# Design review: an antibody Fv against a BolA family protein

The target is a BolA family transcriptional regulator from an unclassified Qipengyuania, possibly a single domain of the full protein.

Target sequence: MPMAANDIVEAITSALPGAEVEMRDLAGDNDHWAAKVTAPQFAGKSRVQQHKMVYDALGGRMGGELHALQLTTQAPN

Starting Fv: VH: QVQLVQSGAELKKPGSSVKVSCKASGYTFTDSDMNWVKQAPGQGLEWIGRIDPGNGGTHYNQDFKDKATLTVDKSTNTAYMELSSLRSEDTAVYYCARNEQFKLGDWGQGTLVTVSS VL: DIQMTQSPSTLSASVGDRVTITCKASENIKKFLSWYQQKPGKAPKLLIYGASILQTGVPSRFSGSGSGTDFTLTISSLQPDDFATYYCGQILYEPLTFGQGTKVEVK

In silico complex, binder last:
Amino acid sequence: MPMAANDIVEAITSALPGAEVEMRDLAGDNDHWAAKVTAPQFAGKSRVQQHKMVYDALGGRMGGELHALQLTTQAPN
Amino acid sequence: QVQLVQSGAELKKPGSSVKVSCKASGYTFTDSDMNWVKQAPGQGLEWIGRIDPGNGGTHYNQDFKDKATLTVDKSTNTAYMELSSLRSEDTAVYYCARNEQFKLGDWGQGTLVTVSS
Amino acid sequence: DIQMTQSPSTLSASVGDRVTITCKASENIKKFLSWYQQKPGKAPKLLIYGASILQTGVPSRFSGSGSGTDFTLTISSLQPDDFATYYCGQILYEPLTFGQGTKVEVK
Repeated sequence: MPMAANDIVEAITSALPGAEVEMRDLAGDNDHWAAKVTAPQFAGKSRVQQHKMVYDALGGRMGGELHALQLTTQAPN
Repeated sequence: QVQLVQSGAELKKPGSSVKVSCKASGYTFTDSDMNWVKQAPGQGLEWIGRIDPGNGGTHYNQDFKDKATLTVDKSTNTAYMELSSLRSEDTAVYYCARNEQFKLGDWGQGTLVTVSS
Repeated sequence: DIQMTQSPSTLSASVGDRVTITCKASENIKKFLSWYQQKPGKAPKLLIYGASILQTGVPSRFSGSGSGTDFTLTISSLQPDDFATYYCGQILYEPLTFGQGTKVEVK
């Protein structure tokens, strides 16, 4: 089953308390997502490490049904 | 779409410095790390460092930490690399490359820096 | 630092040949391995990322496999446009590191 947008948001926010996640449906298909993740845990981390933290939060669901997830990360201002 | 356009070739004397620019377009500049890569003549690729344009944070290859300085200008979507105390072994083509989600998918055209006495 | 070792360093081949290039990482990089093509005077061009995912616009004769430390780039039927130098590279850990390159030249 493909992940719904709110399941993606819940996985991320559960692993990264205080994170804010903006989701956009790239193709209108509930399959290709853009996610913008703002999390306090990203402070002092490289962009690669920030992306790895989101990848880990999504567990084994990345690389399959989530292979098309476009990810933007930032620390809060 | 995504374009990285670098400044032109430079001919420099030993002991001088050079600043190479990389102007980005076609994406949100602050969303991706900008990397710099050296390729000496006939040689492979060597990572110099990266800069996060959102906060200016840098990480350098240890071999370049006293050679290269990375900066950005967010108002012009331009990344810069300055090489100091130029020596002949600094002669190389220098690339900027955008890192997006564990891939270097977008590369500048390269800037030849030649250091000769 | 993660050392990336490619083999062979040079490969002579003819149009239509199946070409295989290997890349070995000194540490486990999972599937975070990319393959690049470079022609003289040009920037590297990304072919494959995530060990096996084809970059948009890259011909399907290119494929990648492997995970962990051992990776392979395959060109199923070499075309004239494929004579070039190929690099593997990892970007999971800083410093980013590349293989020393494999030159594929006309037999």

The site centres on a helical stretch bearing Arg47, Val48, Gln49, His51, Lys52 and Tyr55. Around it lie loop residues Gly44, Lys45, Ser46, Ala75 and Asn77, and strand residues Lys36, Leu71 and Thr72.

All structures and effects on binding here come from a model's predictions, not from measurement. Each candidate is compared with the parent, the best design so far. Binder residues are marked VH or VL and numbered sequentially along each chain, without an antibody numbering scheme; unmarked residues belong to the target.

## VH S32T and D52L

VH Ser32 in CDR-H1 only grazes Arg47, while VH Asp52 in CDR-H2 forms a salt bridge with it. With S32T and D52L, predicted affinity falls sharply, and the model finds no reliable pose. Leucine cannot pair with arginine's charge, which is the likely cost, although the edits are not tested separately.

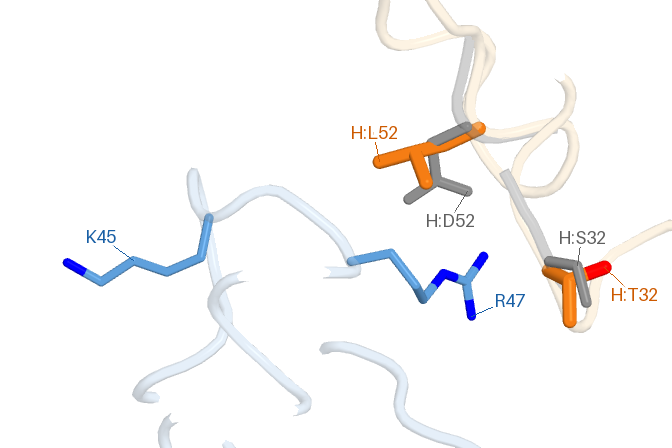
VH D52L and S32T overlaid on the parent's pose near Lys45 and Arg47, with old side chains gray, new ones orange and target residues blue. In every panel, a dashed line is a polar contact in that particular model; the text counts only contacts that most of the models share.

## VH P53T

VH Pro53 in CDR-H2 has no consistent contact with the target. The sequence containing P53T is predicted to bind about as tightly as the parent, which stays. The threonine also makes no lasting contact. Elsewhere, VH Asp33 gains a hydrogen bond to the Arg47 backbone and VH Gln101 packs against His51, without evident benefit.

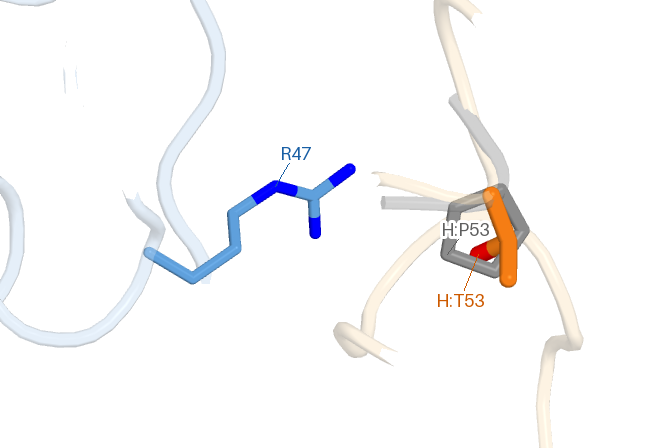
Close-up of VH P53T with the target's Arg47.

## VH R50H

VH Arg50 in CDR-H2 brushes Ser46. Following R50H, the complex shows essentially unchanged predicted binding, and the edit is not kept. The histidine rests against Val48, and VL picks up contacts with Ser46, Lys52 and Leu66, but VH Phe102 leaves Lys52. These gains and losses may cancel.

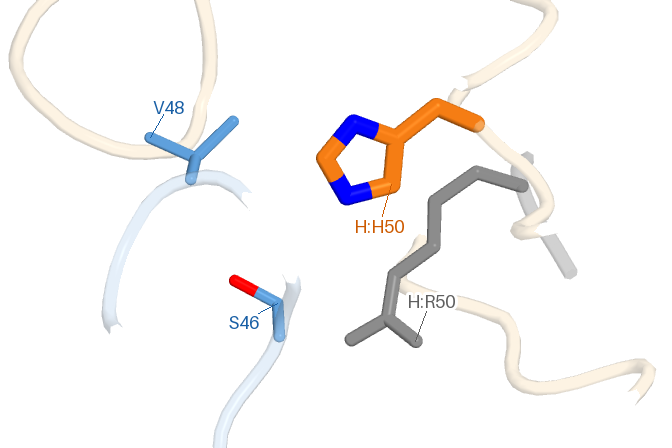
Close-up of VH R50H with the target's Ser46 and Val48.

## VH D33N and Q101S

VH Asp33 in CDR-H1 lightly touches Arg47 and Val48. VH Gln101 in CDR-H3 hydrogen-bonds to the backbone of Leu69 and Leu71 and packs against Leu71. The D33N and Q101S variant is predicted to lower affinity severely, and it has no dependable pose. Removing a negative charge beside Arg47 is a plausible cause, but the serine's share is unknown.

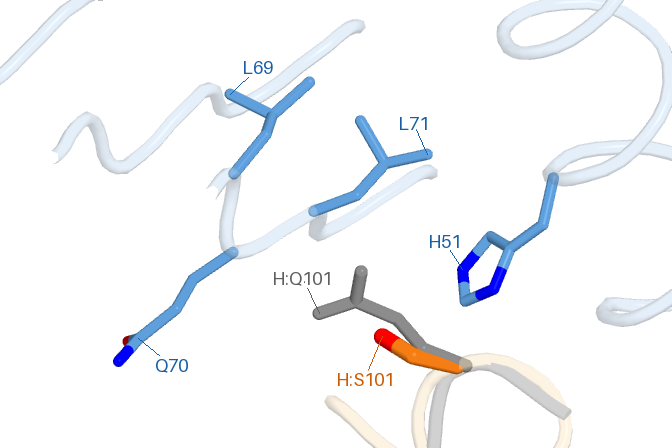
VH Q101S overlaid on the parent's pose, with His51, Leu69, Gln70 and Leu71.

## VH D33E and VL L92I

D33E lengthens the acid at the edge of Arg47 and Val48, and L92I reshapes VL Leu92, a CDR-L3 residue lying against Lys52. With both edits, predicted affinity stays about where it was, so the parent stands. VH Glu33 packs against Ser46 and Arg47 and hydrogen-bonds to the Arg47 backbone. VL Ile92 still meets Lys52, now joined by VL Tyr93. Both edits preserve side-chain chemistry, which may be why they are tolerated.

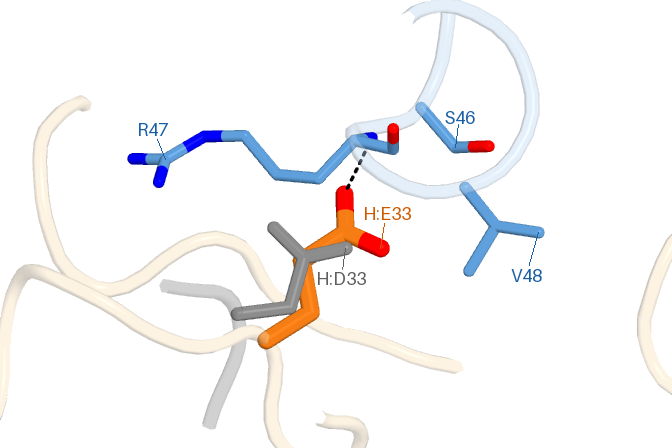
Close-up of VH D33E with Ser46, Arg47 and Val48.

## VH F102Y

VH Phe102 in CDR-H3 sits against Val48, His51 and Lys52. The sequence containing F102Y is predicted to bind more loosely and is set aside. The tyrosine keeps those contacts, reaches Tyr55 and Leu66, and hydrogen-bonds to the backbone of Val48 and Lys52. These additions do not explain the loss; burying a hydroxyl may cost more than its bonds return.

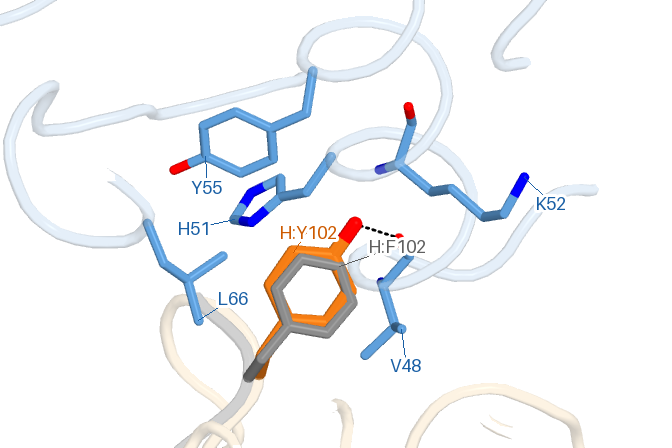
Close-up of VH F102Y with Val48, His51, Lys52, Tyr55 and Leu66.

## VH D52W and VL I91S

VH Asp52 pairs with Arg47, and VL Ile91 in CDR-L3 just reaches Val48. Following D52W and I91S, predicted binding is badly impaired, with no convincing pose. Tryptophan puts a bulky neutral ring in place of the salt bridge, which probably matters more than the slight VL contact, though the effects cannot be separated.

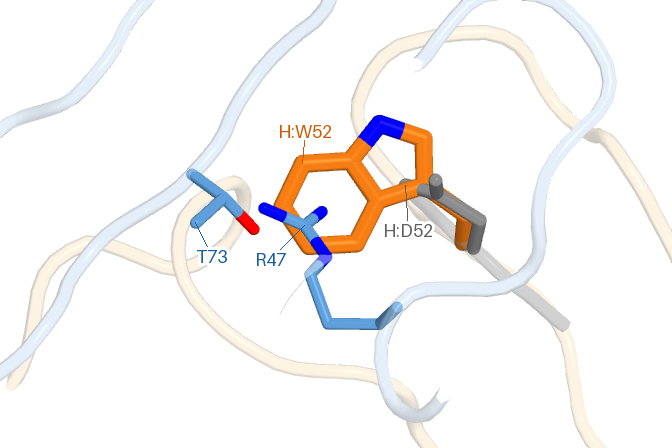
VH D52W overlaid on the parent's pose, with Arg47 and Thr73.

## VH D52E and N99R

D52E extends the acid that pairs with Arg47, while N99R replaces VH Asn99, a CDR-H3 residue in faint contact with Val48. This variant is predicted to be strongly affinity-lowering and yields no trustworthy pose. Retaining the charge at VH 52 is not enough here. Glutamate may be too long, or the new arginine may crowd a site that is already positive.

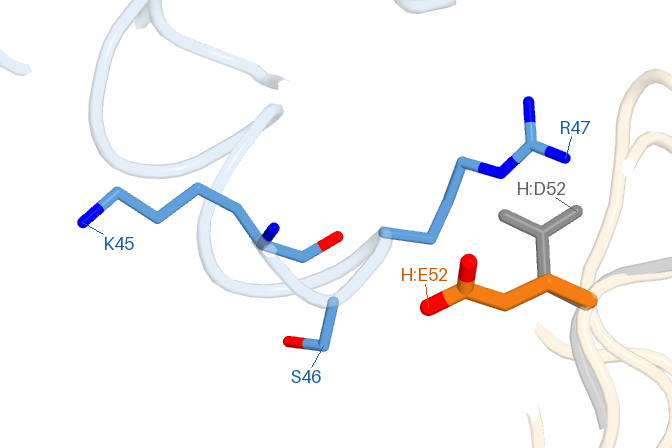
VH D52E overlaid on the parent's pose, with Lys45, Ser46 and Arg47.

## VH D52F

This candidate changes only VH Asp52, the salt-bridge partner of Arg47. With D52F, predicted affinity drops steeply, and no reliable pose emerges. This position alone is therefore enough to undo the modelled complex. Together with the earlier replacements, the result suggests that Arg47 needs a short acid here.

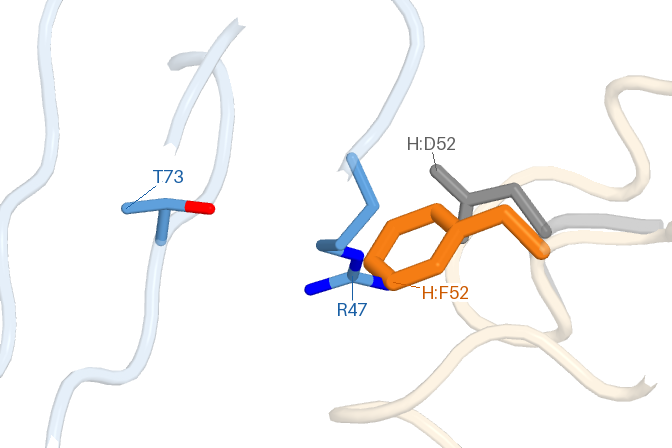
VH D52F overlaid on the parent's pose, with Arg47 and Thr73.

## VL L92K

VL Leu92 packs against Lys52. The sequence containing L92K is predicted to bind far more loosely, and the model cannot place it with confidence. A lysine beside Lys52 probably brings repulsion, whereas leucine and isoleucine offer a neutral surface to the hydrocarbon part of its side chain.

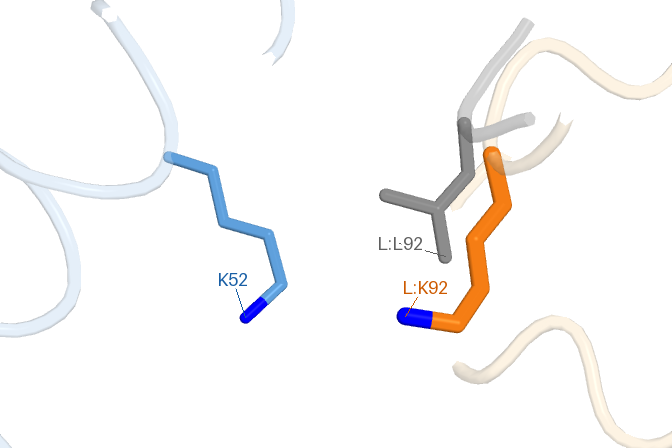
VL L92K overlaid on the parent's pose, with Lys52.

## VL K30D and I53K

VL Lys30 in CDR-L1 holds a positive charge close to Lys52, and VL Ile53 in CDR-L2 makes no regular contact. Following K30D and I53K, the complex shows improved predicted binding, and this candidate becomes the parent.

VL Asp30 only grazes Lys52, and VL Lys53 grazes Gly63. VL Phe32 now packs against Lys52 and VH Asp33 hydrogen-bonds to the Arg47 backbone, while VH Gln101 loses its bond to Leu71. Relief of charge repulsion is the likeliest reason for the gain, although neither edit is tested alone.

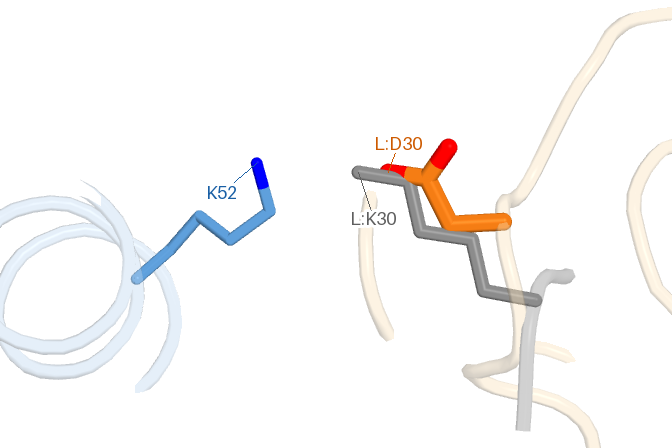
Close-up of VL K30D with the target's Lys52.

## VH S32K and R50I

In this parent, VH Ser32 skims Arg47 and VH Arg50 packs against Ser46. The S32K and R50I variant is predicted to lower affinity and is dropped. The lysine still only skims Arg47, the isoleucine has no stable contact, and the pose shifts. VH Gln101 gains hydrogen bonds to the backbone of Leu66, Leu69 and Leu71, but VH Thr30 and VH Asp33 lose theirs to Arg47. The hold on Arg47 appears to matter more, and either edit could have loosened it.

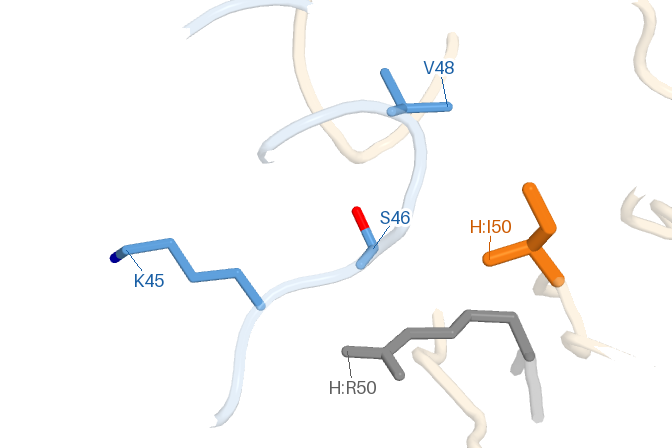
Close-up of VH R50I with Lys45, Ser46 and Val48.

## VH D31P and VL L92S

VH Asp31 in CDR-H1 hydrogen-bonds to Arg47 through its backbone and packs against Thr72, while VL Leu92 leans on Lys52. With D31P and L92S, predicted affinity falls sharply. The proline keeps the backbone bond but loses Thr72, and the serine only brushes Val48, Gln49 and Lys52. A new salt bridge from VL Asp30 to Lys52 does not compensate. Reduced packing at either position could be responsible, as could the loss of an acid near Arg47.

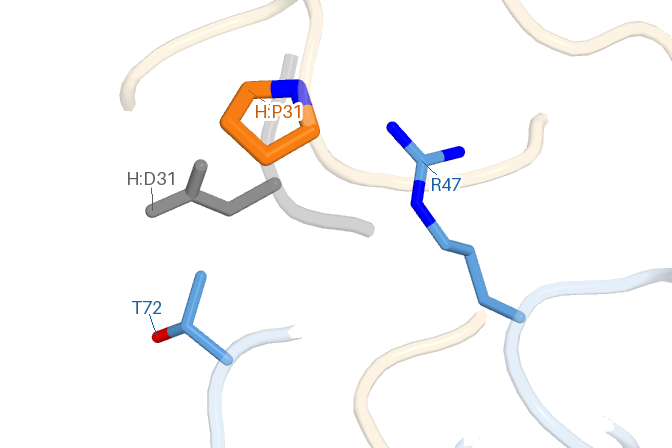
Close-up of VH D31P with Arg47 and Thr72.

## VH Q101G and VL Y93V

VH Gln101 now packs against His51, and VL Tyr93 in CDR-L3 has no persistent contact. The sequence containing Q101G and Y93V is predicted to bind more tightly and becomes the parent. The glycine lightly touches Val48 and His51, and the valine stays clear of the target. No new contact accounts for the gain. Glycine may let CDR-H3 settle against the helix, but the VL edit could also contribute.

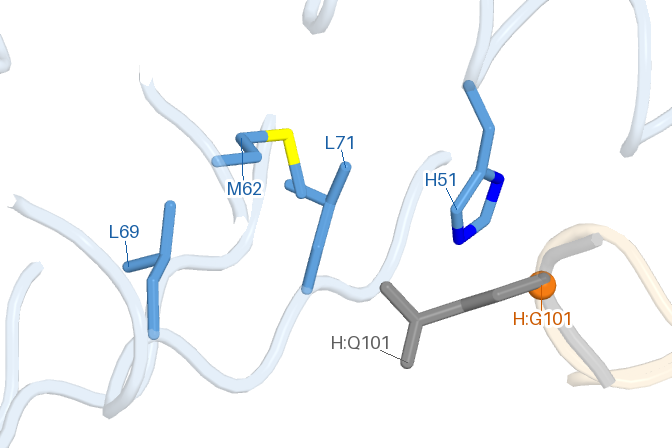
Close-up of VH Q101G with His51, Met62, Leu69 and Leu71.

## VH E100D

VH Glu100 in CDR-H3 makes no sustained contact with the target. Following E100D, the complex shows improved predicted binding, and the edit is carried forward.

The aspartate only skirts Arg47 and His51, but the surrounding interface changes. The backbone of VH Gly101 hydrogen-bonds to His51, VH Arg50 bonds to the Gly44 backbone, and VL Phe32 packs against Val48, while VH Phe102 gives up Val48 and Lys52. The benefit belongs to this single edit and seems indirect, perhaps arising from a reseated CDR-H3.

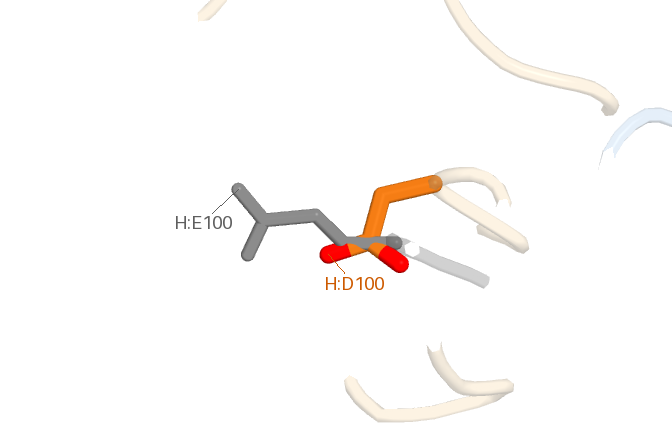
Close-up of VH E100D, with no target residue near enough to be drawn.

## VH D52T and N99L

VH Asp52 still forms its salt bridge with Arg47, and VH Asn99 lies at the fringe of Arg47 and Val48. The D52T and N99L variant is predicted to lower affinity greatly. The leucine packs against Arg47 and Val48, and CDR-L3 gains contacts with Ser46, but the threonine hardly reaches Arg47. VH Thr30 and VH Asp33 lose their hydrogen bonds to Arg47, and VH Asp31 leaves Thr72. Added packing apparently cannot replace the salt bridge and the bonds around it.

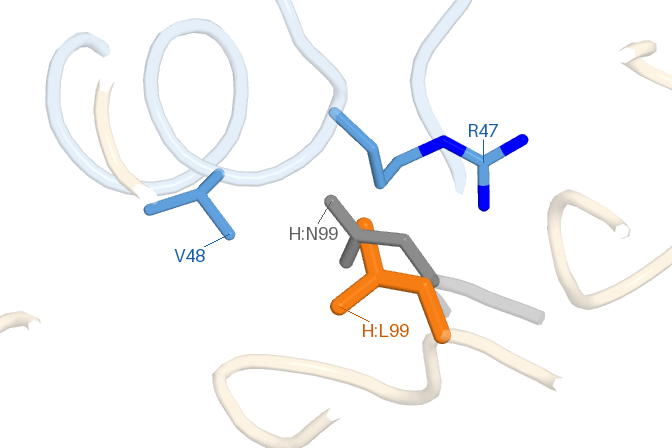
Close-up of VH N99L with Arg47 and Val48.

## VH D31Y and D33E

VH Asp31 contacts Arg47 through its backbone and rests on Thr72. VH Asp33 now packs against Arg47, bonds to its backbone and forms a salt bridge with it. With D31Y and D33E, predicted affinity falls far below the parent's.

The tyrosine keeps the backbone bond and spreads over Lys36, Thr72 and Gln74. The glutamate keeps the packing and hydrogen bond but lacks the salt bridge, and VH Arg50 stops packing against Ser46. D33E may cost more than before because there is now a salt bridge to lose, though replacing VH Asp31 could matter as much.

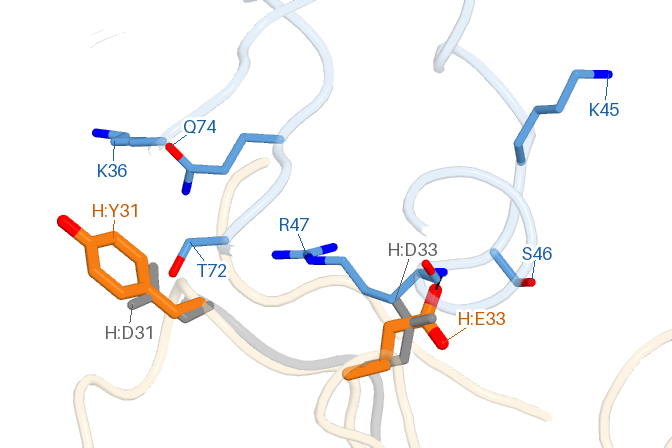
Close-up of VH D31Y and D33E with Lys36, Lys45, Ser46, Arg47, Thr72 and Gln74.

## The resulting design

The best design carries VH E100D and Q101G with VL K30D, I53K and Y93V. It is predicted to bind far better than the starting Fv, and its interface is modelled with confidence.

Final Fv: VH: QVQLVQSGAELKKPGSSVKVSCKASGYTFTDSDMNWVKQAPGQGLEWIGRIDPGNGGTHYNQDFKDKATLTVDKSTNTAYMELSSLRSEDTAVYYCARNDGFKLGDWGQGTLVTVSS VL: DIQMTQSPSTLSASVGDRVTITCKASENIDKFLSWYQQKPGKAPKLLIYGASKLQTGVPSRFSGSGSGTDFTLTISSLQPDDFATYYCGQILVEPLTFGQGTKVEVK

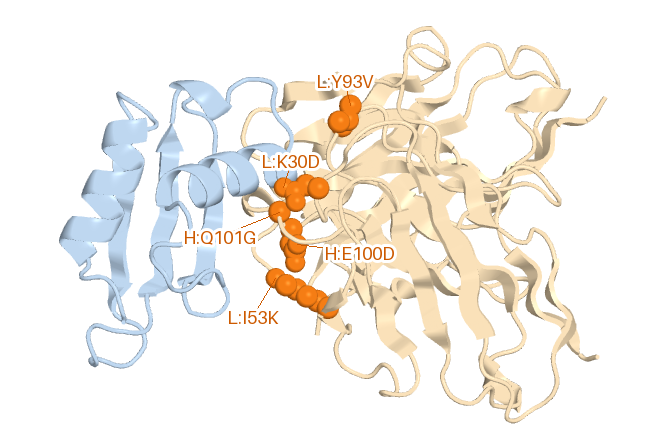
The whole final complex, with the target pale blue, the binder pale orange and side chains that differ from the start as orange spheres.

## What this target wants from a binder

The predictions favor short acids around Arg47. VH Asp52 and VH Asp33 form salt bridges with it, supported by backbone hydrogen bonds from VH Thr30 and VH Asp31. Every candidate replacing VH Asp52 or VH Asp31 fares far worse, although only D52F is tested alone.

Along the helix, the predictions favor nonpolar side chains: VH Phe102 against His51 and Tyr55, VL Phe32 and VL Ile91 against Val48, and VL Phe32 and VL Leu92 against Lys52. They also favor a compact CDR-H3, with VH Asp100 beside VH Gly101, whose backbone bonds to His51. VH Arg50 holds the Gly44 to Ser46 loop, though histidine is tolerated there in the starting design.

The changes to avoid are positive charge beside Lys52, as at VL 92 and probably VL 30, a hydroxyl on the VH 102 ring, and any edit that trades the hold on Arg47 for extra contacts elsewhere.